Student: What surface does this minibinder cover on its target, a DUF6876 domain-containing protein from Cyanophyceae?

The target sequence: MKIYIEVKVVESVEKINAKFKQLIGSDVIYQHWLGMRYTSGIKYLAEAAECFWLLDAIASHQNPYLLSNPQLQEFQIWRLVVQDKSGILICELDTNQEVMRQEIPYTNFPLPHIKLYLVQKVLLLPNEY

The starting binder: DEEEELELKGKFALTMLETMAKKKTQKLTEEDLEKIYKEVFPDRESEFEEFYEELKKYYGENN

Backbone model:
């Protein structure tokens, strides 16, 4: 339900979503300074939503504690849920199988939620499987 | 060693996020980053400028 969002915010969200669809199937891979890899679709998201901090957060959790589980070395679901300029970043093994969460006390992230996949150490948009 | 260096860089990144939360901003200044660097990498202050230039290159101009 996005019909009640201000015109400026609605256009921004719709523009972001439209650009995601254009980037399906990108074969350019970027590397985060912490070593995590990501697609050009993810790079666009980080730039358009000003959310490199989200990439930083996900990359910072790629550590021995989280990766002690072999399943997480191959596949992770990352969700950001935002309400009232605060949020919760959640890592899941599989749908509804939460393994950790990090409170985000303040964020200007423009969407109420987003889901990303980390597949064999490459961060992907949902439609880039 | 490389594992320890990556662990410290991870700690730097998490401290950045905590600082962003405390200051209610998603943009940190060079001064903010330098303070975090000195806390996470004690006795390595001379290395901050090179580290900061790498971060700017990564975040600033799509390098």
């Amino acid at each position: 339900m996005k019909i009640y969002i201000e015109v400026k915010v609605v256009e921004s969200v719709e523009k972001i979503n439209a650009k995601f669809k254009q980037l399906i199937g990108s074969d350019v891979i970027y590397q985060h300074w912490l070593g995590m890899r990501y697609t050009s679709g993810i790079k666009y998201l980080a730039e358009a939503a000003e959310c490199f901090w989200l990439l930083d957060a996900i990359a910072s959790h790629q550590n021995p504690y989280l990766l002690s589980n072999p399943q997480l070395q191959e596949f992770q679901i990352w969700r950001l849920v935002v309400q009232d300029k605060s949020g919760i970043l959640i890592c899941e093994l599989d749908t509804n199988q939460e393994v950790m969460r990090q409170e985000i006390p303040y964020t200007n992230f423009p969407l109420p939620h987003i889901k990303l996949y980390l597949v064999q150490k490459v961060l992907l948009l949902p439609n880039e499987y | 060693d490389e594992e320890e260096e990556l662990e410290l860089k991870g700690k730097f990144a998490l401290t950045m996020l905590e600082t962003m939360a405390k200051k209610k901003t998603q943009k940190l200044t060079e001064e903010d980053l330098e303070k975090i660097y000195k806390e996470v990498f004690p006795d390595r202050e001379s290395e901050f400028e090179e580290f900061y230039e790498e971060l700017k290159k990564y975040y600033g101009e799509n390098n």

Tutor: It covers a patch rich in aromatic residues, including the target's Trp33, Phe52 and Trp53, with polar Asp56 and Ser60 alongside. The binder's first and third helices make most of the contacts. All the structures and binding outcomes we discuss are computed, and none is measured.

Student: What happens with Lys9→Arg, Phe12→Ile, Leu14→Glu and Tyr59→Leu together?

Tutor: On the binder's first helix, Lys9 and Phe12 touch target Trp33, and Leu14 touches target Ser60. Tyr59, on the third, meets target Phe52 and hydrogen-bonds to Trp33 and Asp56. Predicted binding is about unchanged, so the start remains the running best. Leu59 keeps only Phe52 and Glu14 has no steady partner, but Arg9 bonds to Trp33's backbone and binder Lys27 forms a salt bridge with target Glu50. Gains may offset losses.

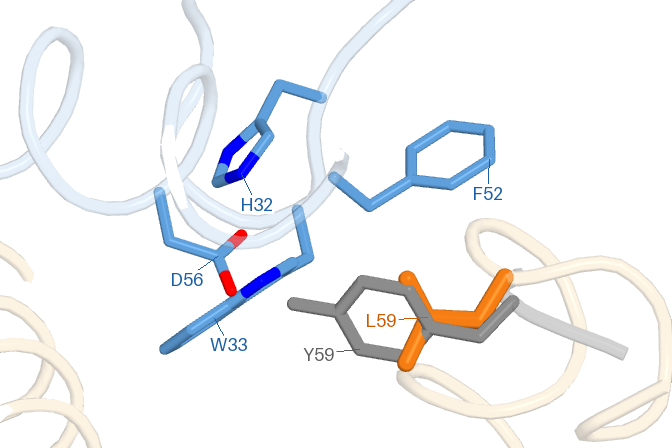
Tyr59→Leu near target His32, Trp33, Phe52 and Asp56, with the old side chain gray, the new one orange and target residues blue. Here and below, any dashes link polar atoms that lie close in one sampled model; only those that persist from model to model count as bonds in the text.

Student: And Gly10→Ser with Leu17→Ile?

Tutor: Both lie on the first helix, where Gly10 grazes target Leu34 and Ser60, and Leu17 rests on target Trp53 and Ala57. The calculation strongly favors this mutant, which becomes the running best. Ser10 now sits against target Ser60, and Ile17 against Asp56 and Ala57. The helix may fit more snugly, though neither edit can be credited alone.

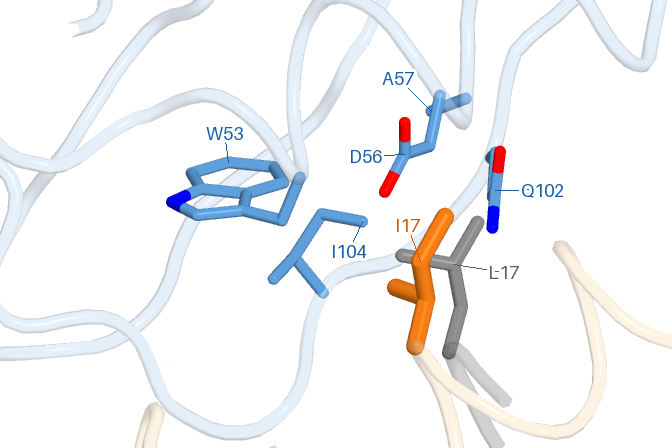
Leu17→Ile near target Trp53, Asp56 and Ala57.

Student: What about Gln26→Asn?

Tutor: In the running best, this loop glutamine only brushes target Glu50, Trp53 and Asn108. The edit is predicted to strengthen binding and is kept. Asn26 hydrogen-bonds to target Asn108 and the backbone of Glu50, so the shorter side chain probably positions its amide better.

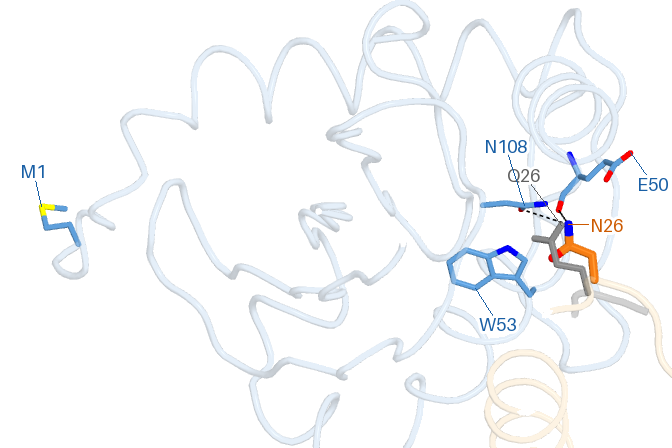
Gln26→Asn near target Glu50, Trp53 and Asn108.

Student: How does Asn62→Glu fare?

Tutor: Asn62, in the binder's tail, lies against target Lys43 and Phe52. By the model, the mutant is less likely to bind, and it is dropped. Glu62 makes no lasting contact, perhaps because a carboxylate prefers water to an aromatic face.

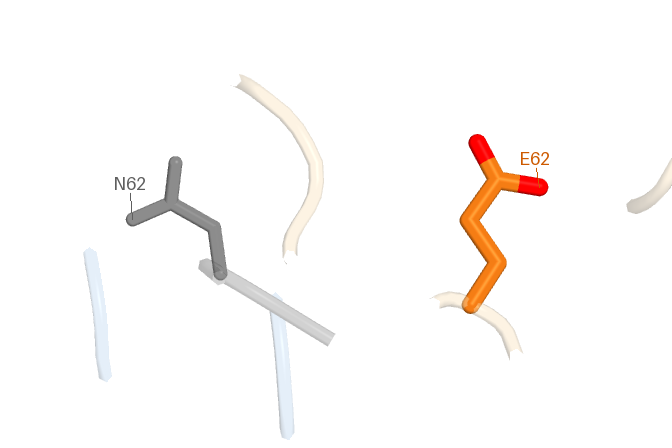
Asn62→Glu, with the old binder laid onto the new pose and no target residue close enough to draw.

Student: What does Glu7→Trp do?

Tutor: Glu7, on the first helix, hardly reaches target Pro64. The calculation disfavors the edit, so glutamate stays. Trp7 covers target Asn63, Pro64 and Tyr65, but binder Leu6 loses target Leu34. The large ring may gain its contacts at the expense of more useful packing.

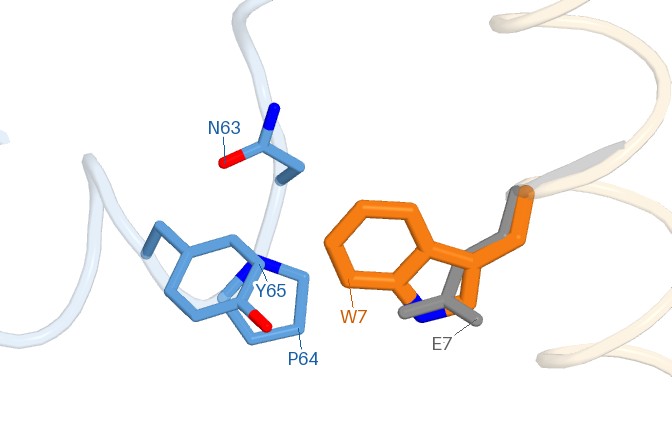
Glu7→Trp near target Asn63, Pro64 and Tyr65.

Student: And next door, Leu6→Tyr?

Tutor: Leu6 leans on target Leu34. The model sees about the same likelihood of binding, and leucine remains. Tyr6 keeps that contact and hydrogen-bonds to the target backbone at Ala59 and Gln62. Those bonds may merely repay the cost of displacing water.

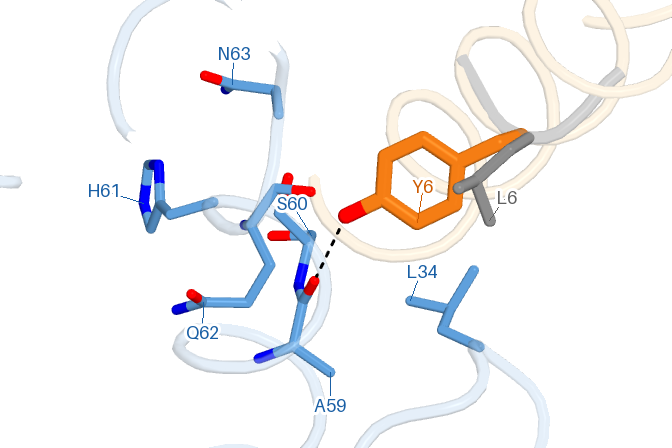
Leu6→Tyr near target Leu34, Ala59 and Gln62.

Student: What about Ala21→Trp?

Tutor: Ala21, late in the first helix, touches target Pro105 and Tyr106. This edit is predicted to weaken binding and is left behind. Trp21 reaches target Trp53, Gln102 and Ile104, but binder Asn26 loses its bond to target Asn108, and binder Met20 and Tyr59 lose some packing. The bulk probably disturbs the surrounding fit.

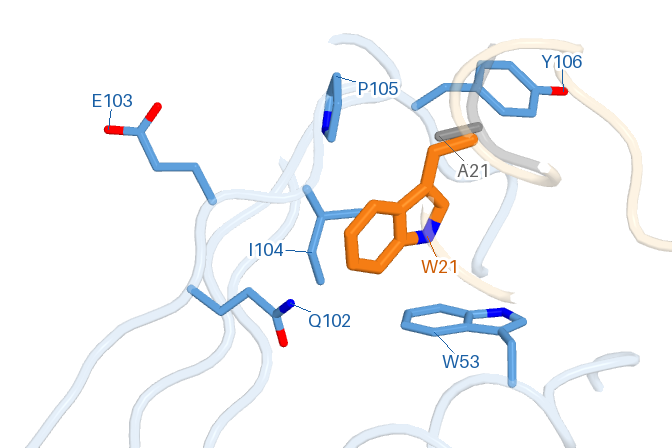
Ala21→Trp near target Trp53, Gln102, Ile104 and Pro105.

Student: Suppose Leu6→Tyr comes with Lys9→Met?

Tutor: Leu6 contacts target Leu34, and Lys9 lies along target Trp33. The pair is strongly disfavored by the calculation and discarded. Tyr6 makes its backbone bonds again and Met9 still touches Trp33, yet contacts vanish elsewhere, including binder Asn26's bond to target Glu50. Since Tyr6 alone is neutral, suspicion falls on Met9 or the combination. A positive charge beside the tryptophan ring may matter.

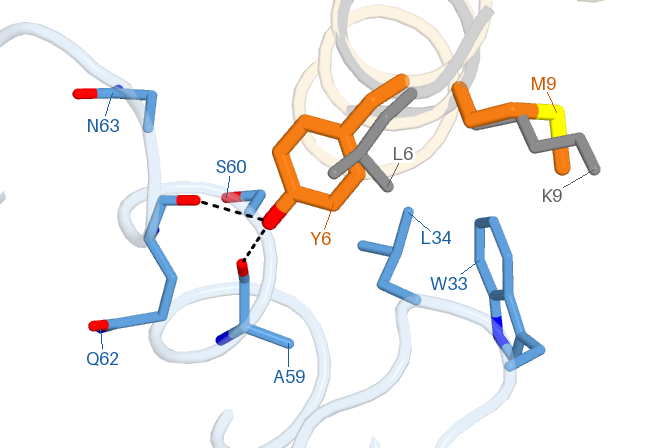
Leu6→Tyr and Lys9→Met near target Trp33, Leu34, Ala59 and Gln62.

Student: How about Leu14→Gln?

Tutor: Leu14 sits against target Ser60. By the model, this mutant is more likely to bind, making it the running best. Gln14 hydrogen-bonds to target Ser60, His61 and Gln102. An amide both donates and accepts hydrogen bonds, which likely suits this polar spot, whereas the earlier glutamate can only accept.

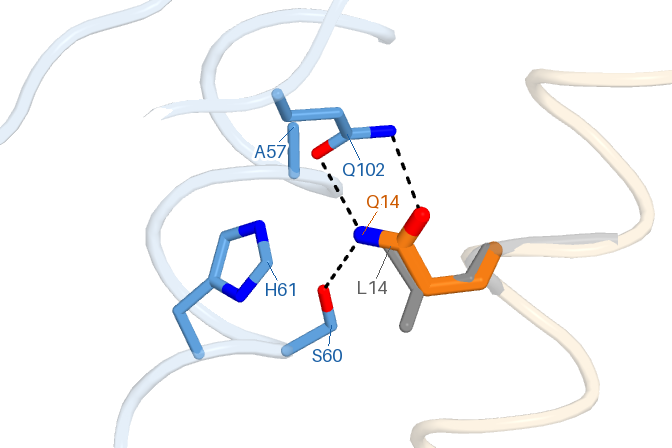
Leu14→Gln near target Ser60, His61 and Gln102.

Student: And Ala21→Ser?

Tutor: Ala21 here rests on target Pro105. The calculation has no real preference, so alanine stays. Ser21 bonds to the backbone of target Tyr106, while binder Phe12 loses target Trp33. Another small residue seems to fit without adding much.

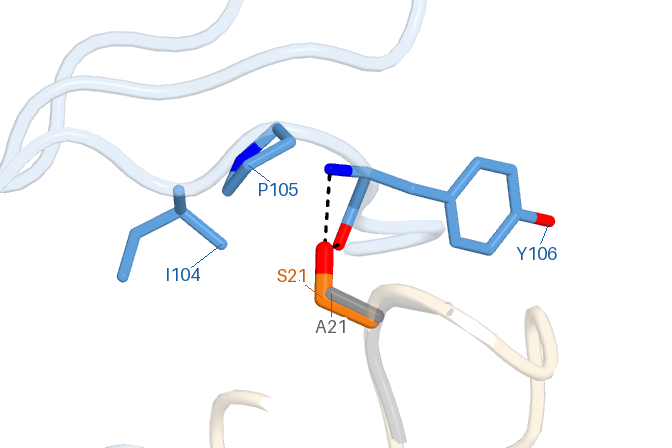
Ala21→Ser near target Ile104, Pro105 and Tyr106.

Student: What comes of Met20→Lys, Phe41→Met, Ser46→Glu and Glu54→Gly?

Tutor: Met20, on the first helix, touches target Trp53. The binder's loop residue Phe41 and third-helix Ser46 and Glu54 have no steady target partners. The set is favored by the calculation, and all four carry forward. Met41 settles against target Ile3, and binder Asn26 gains contact with target Glu50, including a hydrogen bond. Lys20 skims target Trp53 and Asp56, Gly54 skims target Ile5 and Val7, and Glu46 stays unengaged. Accommodating the target's N-terminal stretch may help, but no single edit is isolated.

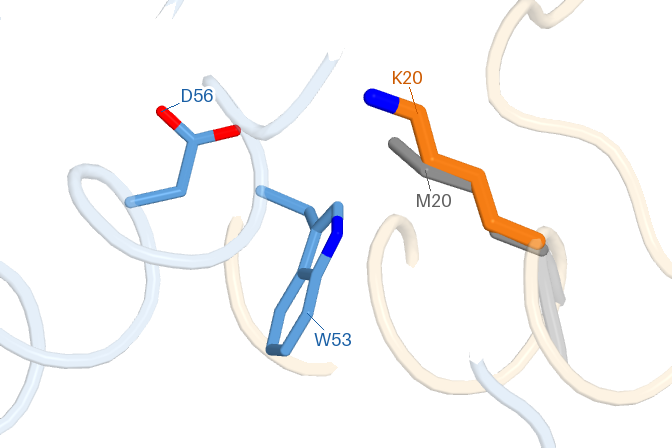
Met20→Lys near target Trp53 and Asp56.

Student: And Met16→Asn, Ala21→Phe, Arg44→Val and Lys57→Gly?

Tutor: Met16 grazes target Asp56, Ala21 meets target Pro105, and Lys57 meets target Val7. Arg44, in a loop, touches target Ile3 and bonds to Met1's backbone. The model finds this mutant far less likely to bind, and it is dropped. It cannot be placed reliably on the target, so there are no new contacts to explain why.

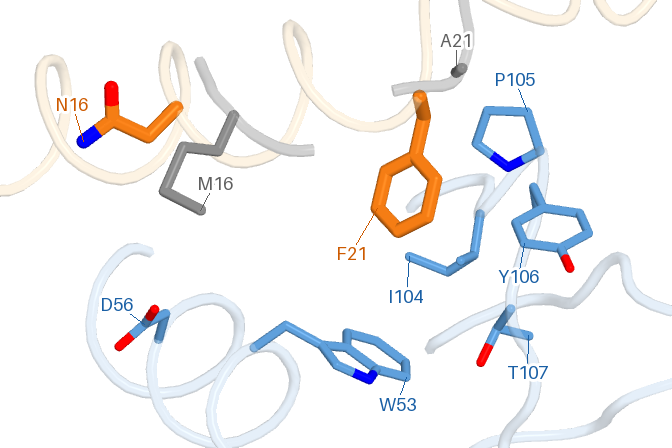
Ala21→Phe and Met16→Asn with target Trp53, Asp56 and Pro105.

Student: What does Tyr59→Phe do?

Tutor: Tyr59 nestles among target Trp33, Phe52 and Asp56, hydrogen-bonding to the tryptophan and aspartate. Predicted binding weakens, so tyrosine stays. Phe59 only touches Trp33, which suggests that the hydroxyl anchors the ring. The earlier Leu59 also lacks these bonds, but its accompanying edits may compensate.

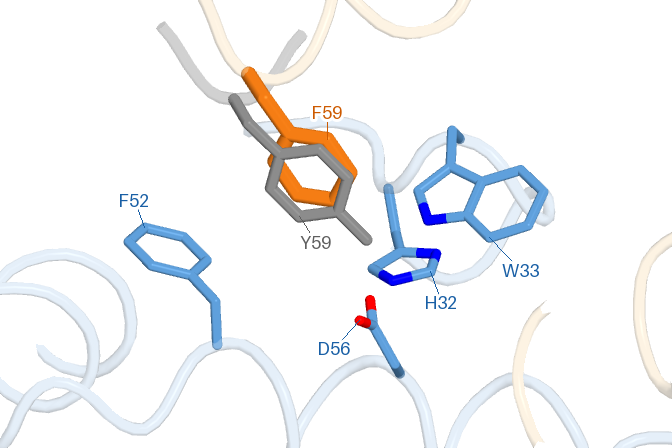
Tyr59→Phe near target Trp33, Phe52 and Asp56.

Student: How does Ser10→Glu fare?

Tutor: Ser10 contacts target Ser60. Computed binding holds about level, and serine is retained. Glu10 touches the same residue, apparently finding no partner for its charge.

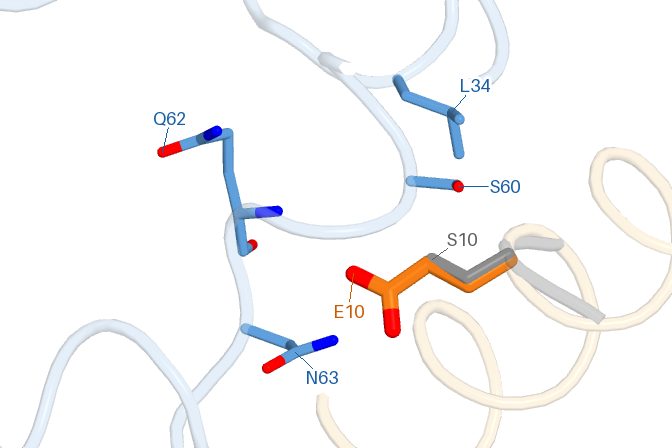
Ser10→Glu near target Leu34, Ser60 and Gln62.

Student: And Ile17→Tyr?

Tutor: Ile17 lies over target Asp56 and Ala57. The edit is predicted to weaken binding greatly and is rejected. Tyr17 meets target Trp53 and Ile104 instead, and the binder shifts, with its Asn26 losing the bond to target Asn108 and its Tyr58 leaving target Phe52. The ring is probably too large for this site.

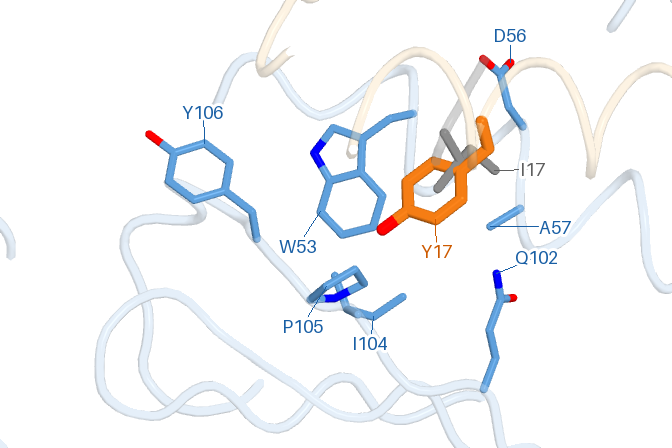
Ile17→Tyr near target Trp53, Asp56, Ala57 and Ile104.

Student: What about Asn62→Tyr?

Tutor: Asn62 now touches just target Phe52. The mutant is neither favored nor disfavored by the calculation, so the running best stands. Tyr62 keeps that contact and adds target Glu47, but extra packing at the tail seems to count for little.

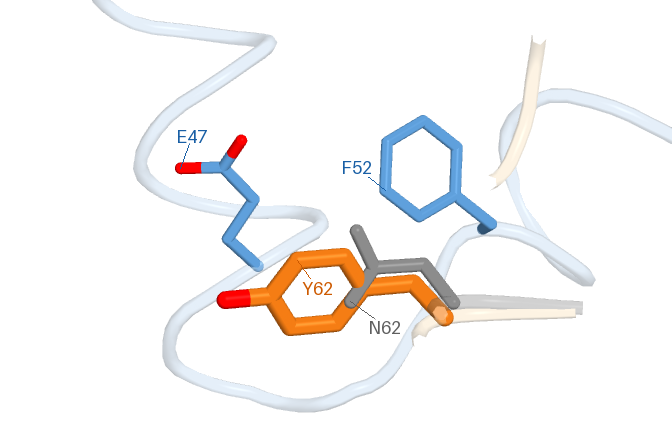
Asn62→Tyr near target Glu47 and Phe52.

Student: And Ala21→Phe, Lys24→Gly, Arg44→Lys and Gly54→Glu together?

Tutor: Ala21 touches target Pro105, loop residue Lys24 touches target Tyr106, Arg44 holds target Met1 and Ile3, and Gly54 brushes target Ile5 and Val7. The calculation heavily disfavors this mutant, and none of it is kept. Phe21 spreads over target Trp53, Ile104 and Pro105, Gly24 and Lys44 lack steady contacts, and Glu54 grazes target Trp33. The binder shifts, again breaking its Asn26 bond to target Asn108. Crowding at position 21 would echo the tryptophan result, though any of these edits could contribute.

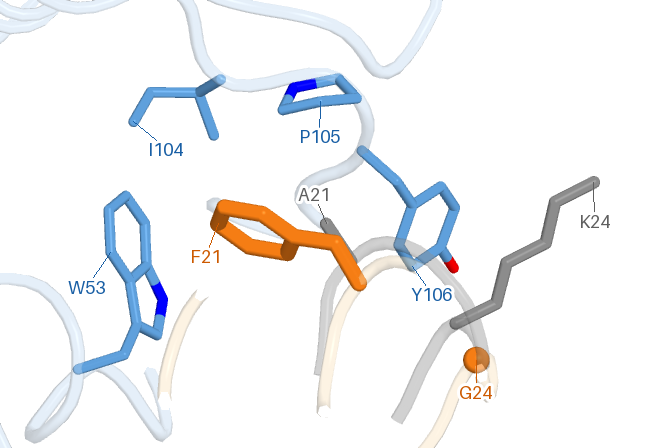
Ala21→Phe and Lys24→Gly near target Trp53, Ile104, Pro105 and Tyr106.

Student: Which design is best overall?

Tutor: The one carrying Gly10→Ser, Leu14→Gln, Leu17→Ile, Met20→Lys, Gln26→Asn, Phe41→Met, Ser46→Glu and Glu54→Gly. By the model, it is far more likely to bind than the start, and its interface is confidently predicted.

Its sequence: DEEEELELKSKFAQTMIETKAKKKTNKLTEEDLEKIYKEVMPDREEEFEEFYEGLKKYYGENN

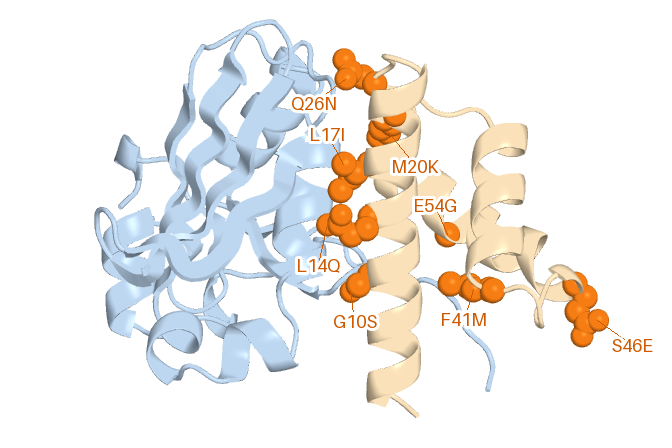
The final complex, with the target pale blue, the binder pale orange and side chains that differ from the start as orange spheres.

Student: So what does this target want from a binder?

Tutor: The predictions favor surrounding target Trp33 with binder Lys9, Phe12, Ala13, Leu55, Tyr58 and Tyr59, while binder Met41, Arg44 and Phe51 meet the target's N-terminal stretch. The clearest single-edit evidence is for well-placed polar groups: Gln14's amide by target Ser60, His61 and Gln102, Asn26's shorter amide by target Glu50 and Asn108, and Tyr59's hydroxyl between target Trp33 and Asp56.

They also favor a compact aliphatic residue at binder position 17, a small one at 21 and possibly a positive one at 9. They disfavor glutamate at 62 and large rings at 7, 17 and 21, where new contacts come with losses elsewhere in the interface.